# Shaping a nanobody against a Streptomyces anti-sigma factor antagonist

A proline, set in a loop just past a helix, marks the site studied here on an anti-sigma factor antagonist from an unclassified Streptomyces. The binder is a nanobody, numbered sequentially along its chain. All structures and effects come from computation, not from experiment.

Target sequence: MSSNVAQENVTDGPDGLVAVTTVTGDLDAGTAPAVYRRALQAISRSPLLVLDLAGTTFCDSSGFNALLRLRRRAEESGGHVALAGPPAQVTRLLTLTGGNVIFPVYSDVAEARAGLLSRAGT

Starting nanobody: QVQLVESGGGLVQAGGSLRLSCAASGSISNIIAMGWYRQAPGKQRELVATIFKNGKPFYADSVKGRFTISRDNAKNTVYLQMNSLKPEDTAVYYCRHSQLRGSGSVSYWGQGTQVTVSS

The two are predicted to dock like this:
């Protein structure tokens, strides 16, 4: 599996070709700037990013706008962002805003990672 | 097992150019992407450029318009053409190959080649 200089993806910091940024708690005006900054740093290390929303307790319009800004920045660089595991409140927000068309959404991080890797070949 | 051999690093004046090469050998299958990363002293390793299986490139904002990534599939080789080099580009540059493994991926890294840009 490994070579003289090779390392497994699972041992890298942001985890190989796909990076994951985890959101816990509320995603709103107070928390969104820190989440946005962390996600941009992840993109600087990997062109494929999963935002893990499973621990998100609430997302309002400020939180959603931060997601849109992140997507725009990533796509300007040729990168891709997927959402994993949004809870019911966030899923409802995505449906109402059309965000579920804008973002690829997956049930969990593992499916999001696989989805992004598949999209990278297209 | 995959082995990566990097070449093309060196010392260059600001405004100059270098071309990095990375040849892969061994068990090469299911390639997703090949790319270049760099690490300057005291900083975290950062992505420079990636080229995906379909030929689509991705560049860090700091190198767009100056660097070009390309690949030669017959030779399993990826290149990084670096133009208009700046002292800020000084770093060890690492080649990376990423391959699908199950539903995820595995990456192989080169040992790095030093690029030094003097003012």
């Amino acid at each position: 599996m490994s070579s003289n200089v090779a390392q497994e993806n699972v041992t890298d910091g942001p985890d190989g070709l796909v990076a994951v940024t985890t959101v816990t708690g509320d995603l709103d005006a107070g928390t969104a700037p820190a989440v946005y900054r962390r996600a941009l740093q992840a993109i600087s290390r990997s062109p494929l990013l999963v935002l893990d929303l499973a621990g998100t307790t609430f997302c309002d319009s400020s939180g959603f706008n931060a997601l849109l800004r992140l997507r725009r920045r990533a796509e300007e660089s040729g990168g891709h962002v997927a959402l994993a595991g949004p809870p019911a409140q966030v899923t409802r927000l995505l449906t109402l805003t059309g965000g579920n068309v804008i973002f690829p959404v997956y049930s969990d991080v593992a499916e999001a990672r696989a989805g992004l890797l598949s999209r990278a070949g297209t | 097992q995959v082995q990566l051999v990097e070449s093309g690093g060196g010392l260059v004046q600001a405004g100059g150019s270098l071309r990095l090469s990375c040849a892969a050998s061994g068990s090469i299958s299911n390639i997703i992407a090949m790319g270049w990363y760099r690490q300057a002293p005291g900083k975290q390793r950062e992505l420079v450029a990636t080229i995906f299986k379909n030929g689509k490139p991705f560049y860090a904002d700091s190198v767009k318009g100056r660097f070009t990534i390309s690949r030669d599939n017959a030779k399993n080789t990826v290149y990084l053409q670096m133009n208009s080099l700046k002292p800020e580009d000084t770093a060890v540059y690492y080649c990376r190959h990423s391959q699908l493994r199950g539903s995820g991926s595995v990456s192989y890294w080169g040992q790095g080649t030093q690029v030094t840009v003097s003012s």

In the starting model, the binder's Leu47, Phe52 and Phe58 surround that proline, the target's Pro47, while CDR1 and CDR3 meet the target's Leu17 and Leu117. Each mutant is compared with the parent sequence, meaning the best design so far.

## CDR3 and the target's C-terminal helix

Grafting valine in place of Thr50 and arginine in place of Ser103 onto the starting nanobody improves its predicted grip. Ser103 only grazes the target's Ala114 and Leu117, whereas the long, positively charged arginine lies against Ala114 and forms a salt bridge with Glu111. Position 50 stays marginal. The pose also shifts, and the binder's Tyr37 gains a hydrogen bond to the backbone of the target's Asp15. The salt bridge is a plausible cause, though this mutant cannot separate the changes. Both enter the parent sequence.

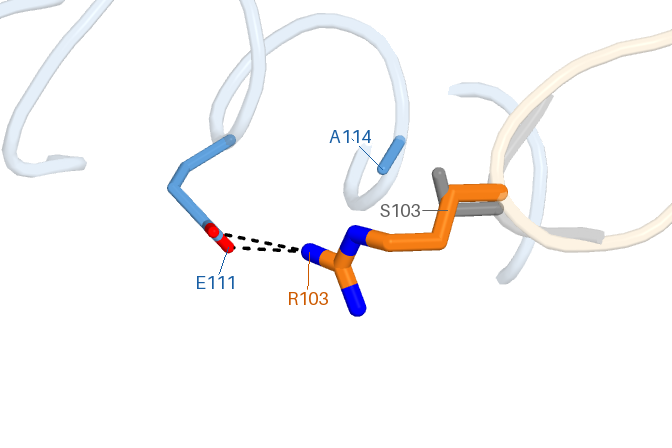
Arginine in place of Ser103 beside the target's Glu111 and Ala114, with the old side chain gray, the new one orange and target residues blue. The close-ups each come from a single predicted structure, whose polar contacts are dashed; only those that persist from model to model count as bonds in the text.

Within the binder, phenylalanine in place of Leu100 and isoleucine in place of Tyr108 decrease the predicted affinity. The ring meets the target's Leu117 and Ser118 just as leucine does, so its bulk finds no new partner. Isoleucine loses the tyrosine's faint contact with the target's Ala6 and Gln7, and the binder's Tyr37 loses its hydrogen bond. Neither change is kept.

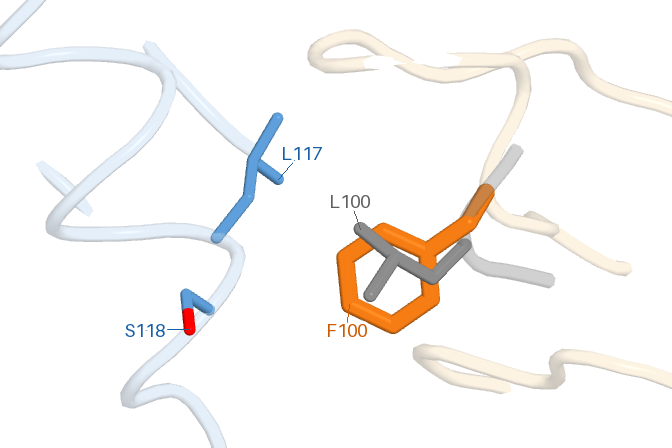
Phenylalanine in place of Leu100, with the target's Leu117 and Ser118.

## CDR2 and the surface around the target's Pro47

Should leucine be put in place of Phe58 and alanine in place of Gly104, predicted recognition deteriorates sharply, and the mutant cannot be placed reliably on the target. In the parent, Phe58 covers the target's Ser46, Pro47 and the stretch from Ser77 to Gly79, while Gly104 just brushes Leu117. Losing either the flat ring or the glycine's flexibility could be responsible.

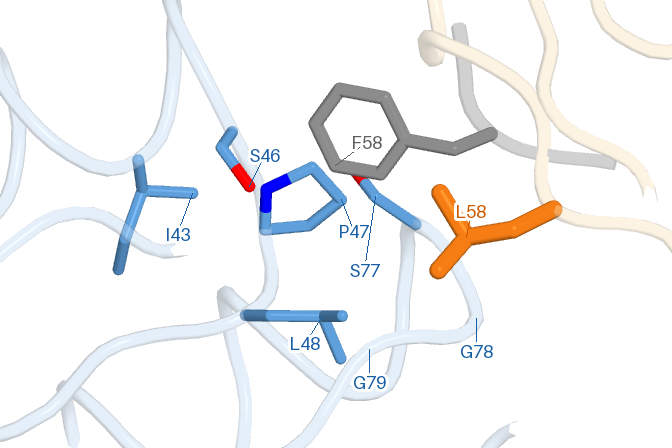
Leucine in place of Phe58, with the target's Ser46, Pro47, Ser77 and nearby residues.

Grafting tyrosine in place of Phe52 and glutamate in place of Pro57 onto the parent greatly loosens its modelled grip, leaving no trustworthy pose. Phe52 normally rests against the target's Pro47 and Ala120, nonpolar partners that may accommodate a hydroxyl poorly. Pro57 hardly reaches the target, but replacing it could disturb the shape of CDR2.

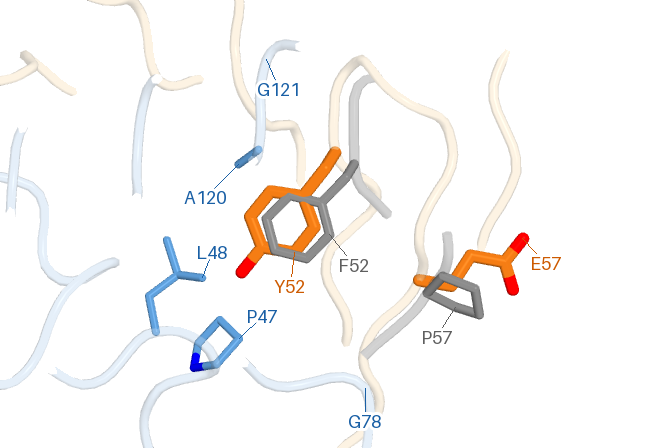
Tyrosine in place of Phe52 and glutamate in place of Pro57, with the target's Pro47, Gly78 and Ala120.

Methionine in place of Phe58, on its own, decreases the binder's computed affinity. It still reaches the target's Pro47 and Ser77 to Gly79 but loses Ser46, and the binder's Tyr37 lets go of the target's Asp15. Aromatic rings lie well against proline and exposed glycine backbone, and a flexible chain is probably a poorer cover for them.

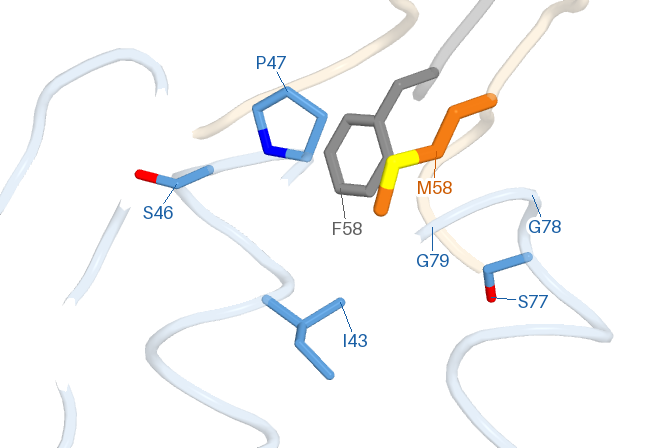
Methionine in place of Phe58, with the target's Ser46, Pro47 and Ser77 to Gly79.

With phenylalanine in place of Ile32 and lysine in place of Phe58, predicted recognition falls steeply, and no dependable complex emerges. Ile32 ordinarily touches the target's Leu17 and Leu117, where a ring might crowd. Lysine, meanwhile, brings a charge to the uncharged patch that Phe58 covers. Either could account for the loss.

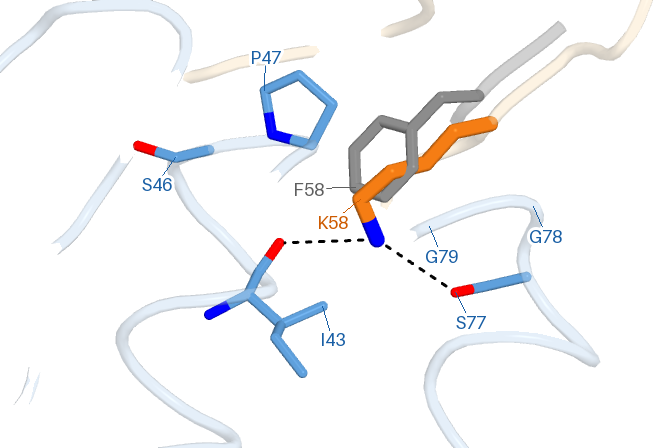
Lysine in place of Phe58, with the target's Pro47, Ser77 and nearby residues.

## Nonpolar contacts of CDR2 and CDR3

Grafting aspartate in place of Tyr59 and glycine in place of Leu100 onto the parent makes its expected grip far looser, with no convincing pose. Glycine removes the side chain that lies on the target's Leu117 and Ser118. Tyr59 only skims the target's Ser77, so any harm there may arise within the nanobody itself.

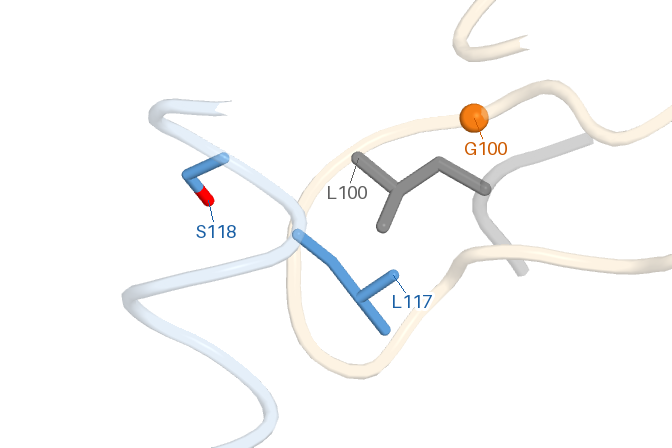
Glycine in place of Leu100, with the target's Leu117 and Ser118.

Within the binder, valine in place of both Phe52 and Ser107 greatly decreases the predicted affinity, and the pose becomes uncertain. Valine may be too short to span the target's Pro47 and Ala120 as Phe52 does, though the change also made at Ser107, which lies against the target's Val10, could contribute. The parent still carries only Val50 and Arg103 as changes.

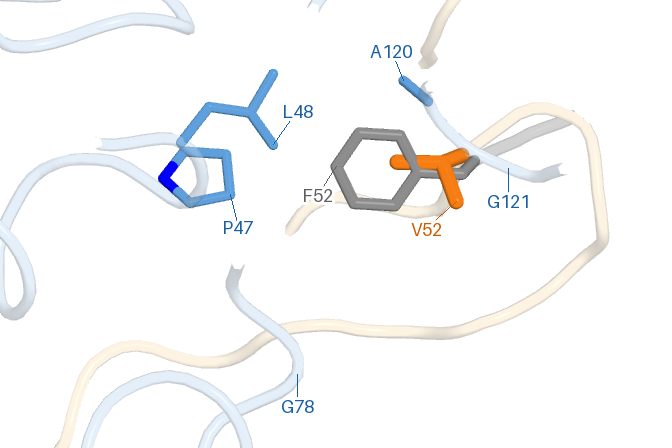
Valine in place of Phe52, laid onto the earlier design's pose, with the target's Pro47, Leu48 and Ala120.

## The patch between the target's Ser44 and Gly79

Should tryptophan be put in place of Phe58, recognition is predicted to improve. The larger ring system keeps the target's Ser46, Pro47 and Ser77 and extends to Ser44 and Arg45, giving up Gly78 and Gly79 in this model. Its broader face probably covers this surface better. Trp58 joins the parent sequence.

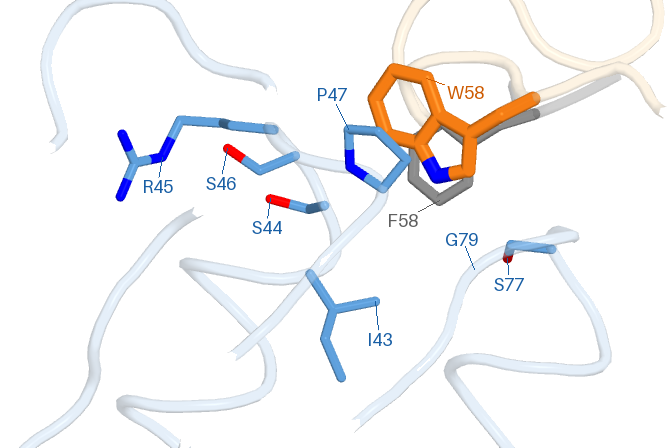
Tryptophan in place of Phe58, with the target's Ile43 to Pro47, Ser77 and Gly79.

Grafting phenylalanine in place of Trp58 and leucine in place of Tyr108 onto this parent loosens its modelled grip. The smaller ring leaves the target's Ser44 to Ser46 and meets Ile43, Gly78 and Gly79 instead, and the binder's Asp61 loses touch with the target's Ser44. Neither residue at position 108 makes a lasting contact, so suspicion falls on position 58.

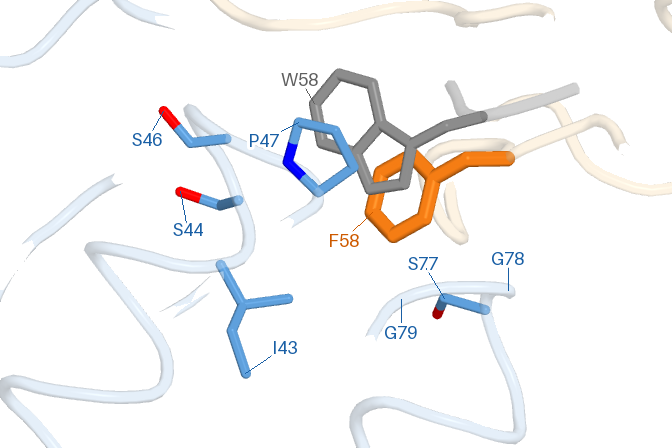
Phenylalanine in place of Trp58, with the target's Ile43, Ser44, Pro47 and Ser77 to Gly79.

## The margins of the interface

Within the binder, threonine in place of Val50 leaves the predicted affinity essentially unaltered. These similarly shaped side chains both just graze the target's Leu17 and Pro47. This reversal suggests that the first mutant's gain comes mainly from Arg103. The parent keeps Val50.

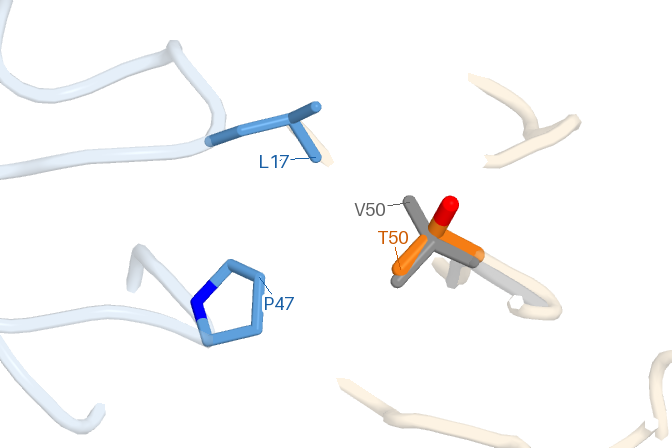
Threonine in place of Val50, with the target's Leu17 and Pro47.

Should asparagine be put in place of Ser107, computed recognition improves. In the current parent the serine lightly touches the target's Asn9, and asparagine touches Asp15 just as lightly. These contacts do not explain the gain. Asn107 is carried forward.

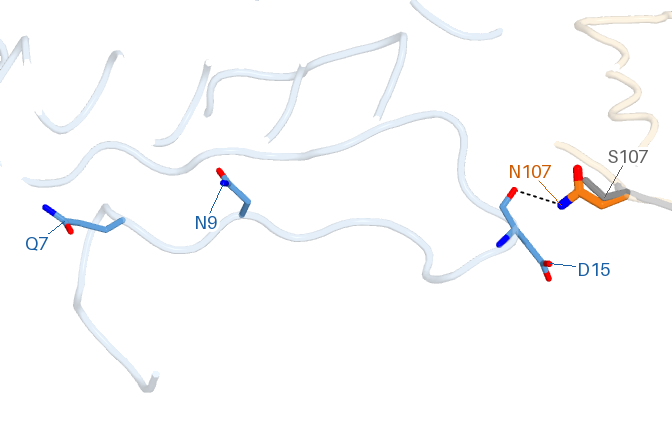
Asparagine in place of Ser107, with the target's Gln7, Asn9 and Asp15.

Grafting arginine in place of Pro57 onto the parent loosens its predicted grip. Both residues only skim the target's Ser77 and Gly78, so the new charge finds no partner, and elsewhere the binder's Ile32 loses the target's Leu117. Proline may matter by holding CDR2 in shape, and it stays.

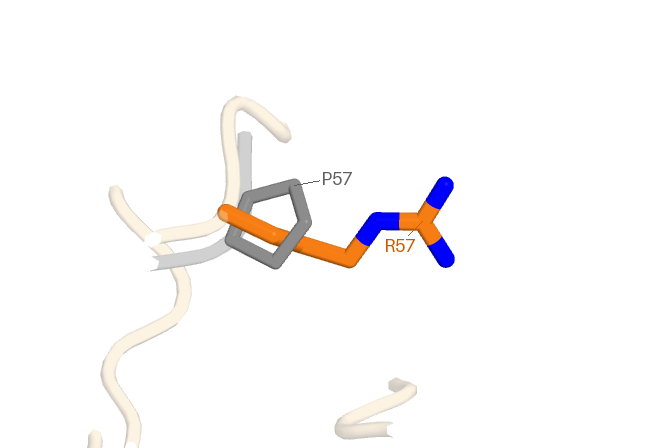
Arginine in place of Pro57, with no target residue close enough to be drawn.

## The binder's position 58 and the target's Ser44

Phenylalanine in place of Trp58, now made alone, decreases the binder's predicted affinity. The ring keeps the target's Ser46, Pro47, Ser77 and Gly78 but loses Arg45. The pose shifts, and the binder's Asp61 loses its backbone hydrogen bond with the target's Ser44. Tryptophan may therefore help both by covering more surface and by positioning the neighboring framework.

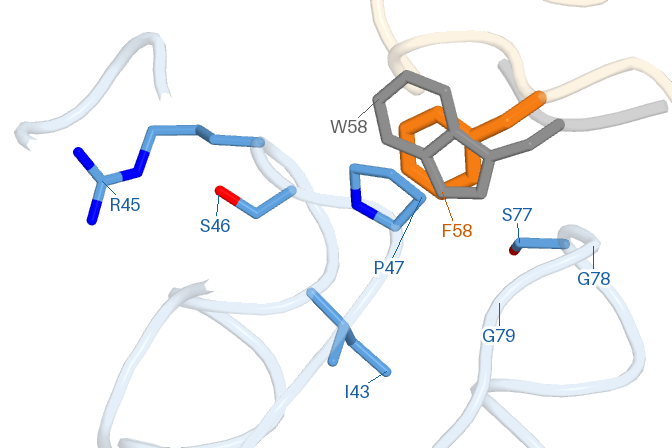
Phenylalanine in place of Trp58, with the target's Arg45 to Pro47 and Ser77 to Gly79.

With asparagine in place of Trp58 and phenylalanine in place of Gly104, modelled recognition deteriorates greatly. Asparagine forms a hydrogen bond to the backbone of the target's Ser77 but leaves Arg45 and Ser46, while Phe104, like the glycine, scarcely reaches Leu117. The pose shifts, parting the binder's Leu47 from the target's Pro47 and the binder's Asp61 from the target's Ser44. The new bond does not rescue the pair, and neither change is kept.

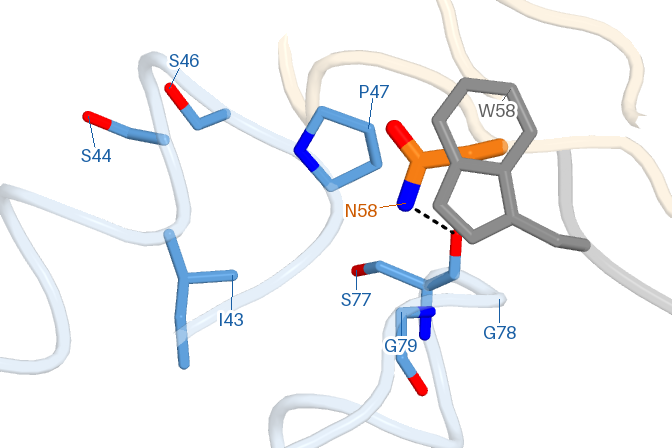
Asparagine in place of Trp58, with the target's Ser44, Ser46, Pro47, Ser77 and Gly78.

## The interface as a whole

The best design carries Val50, Trp58, Arg103 and Asn107. It is predicted to bind far better than the starting nanobody, and its interface is modelled with confidence.

Best design: QVQLVESGGGLVQAGGSLRLSCAASGSISNIIAMGWYRQAPGKQRELVAVIFKNGKPWYADSVKGRFTISRDNAKNTVYLQMNSLKPEDTAVYYCRHSQLRGRGSVNYWGQGTQVTVSS

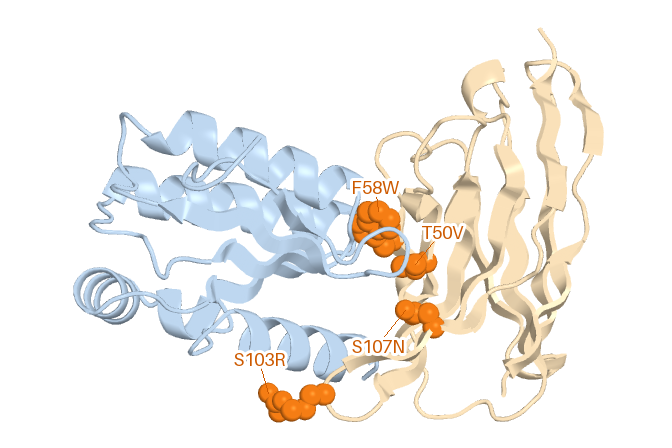
The whole final complex, with the target pale blue, the binder pale orange and side chains that differ from the start as orange spheres.

The predictions favor a binder that encloses the target's Pro47 with Leu47, Phe52 and, most clearly, a broad aromatic residue at position 58, where tryptophan outdoes phenylalanine and phenylalanine outdoes methionine. Along the target's C-terminal helix, they favor the binder's aliphatic Ile32 and Leu100 against Leu117, and its Arg103 reaching Glu111. Backbone hydrogen bonds complete the modelled interface, joining the binder's Tyr37, Asp61 and Arg96 to the target's Pro14, Ser44 and Asp15, respectively.

On the binder, asparagine is preferred to serine at position 107 for unclear reasons, and position 50 accepts valine or threonine. The predictions argue against nonaromatic residues at position 58 and against arginine in place of Pro57. Replacing Ile32, Phe52, Tyr59, Leu100, Gly104 or Tyr108 also looks risky, although each is changed only alongside another residue.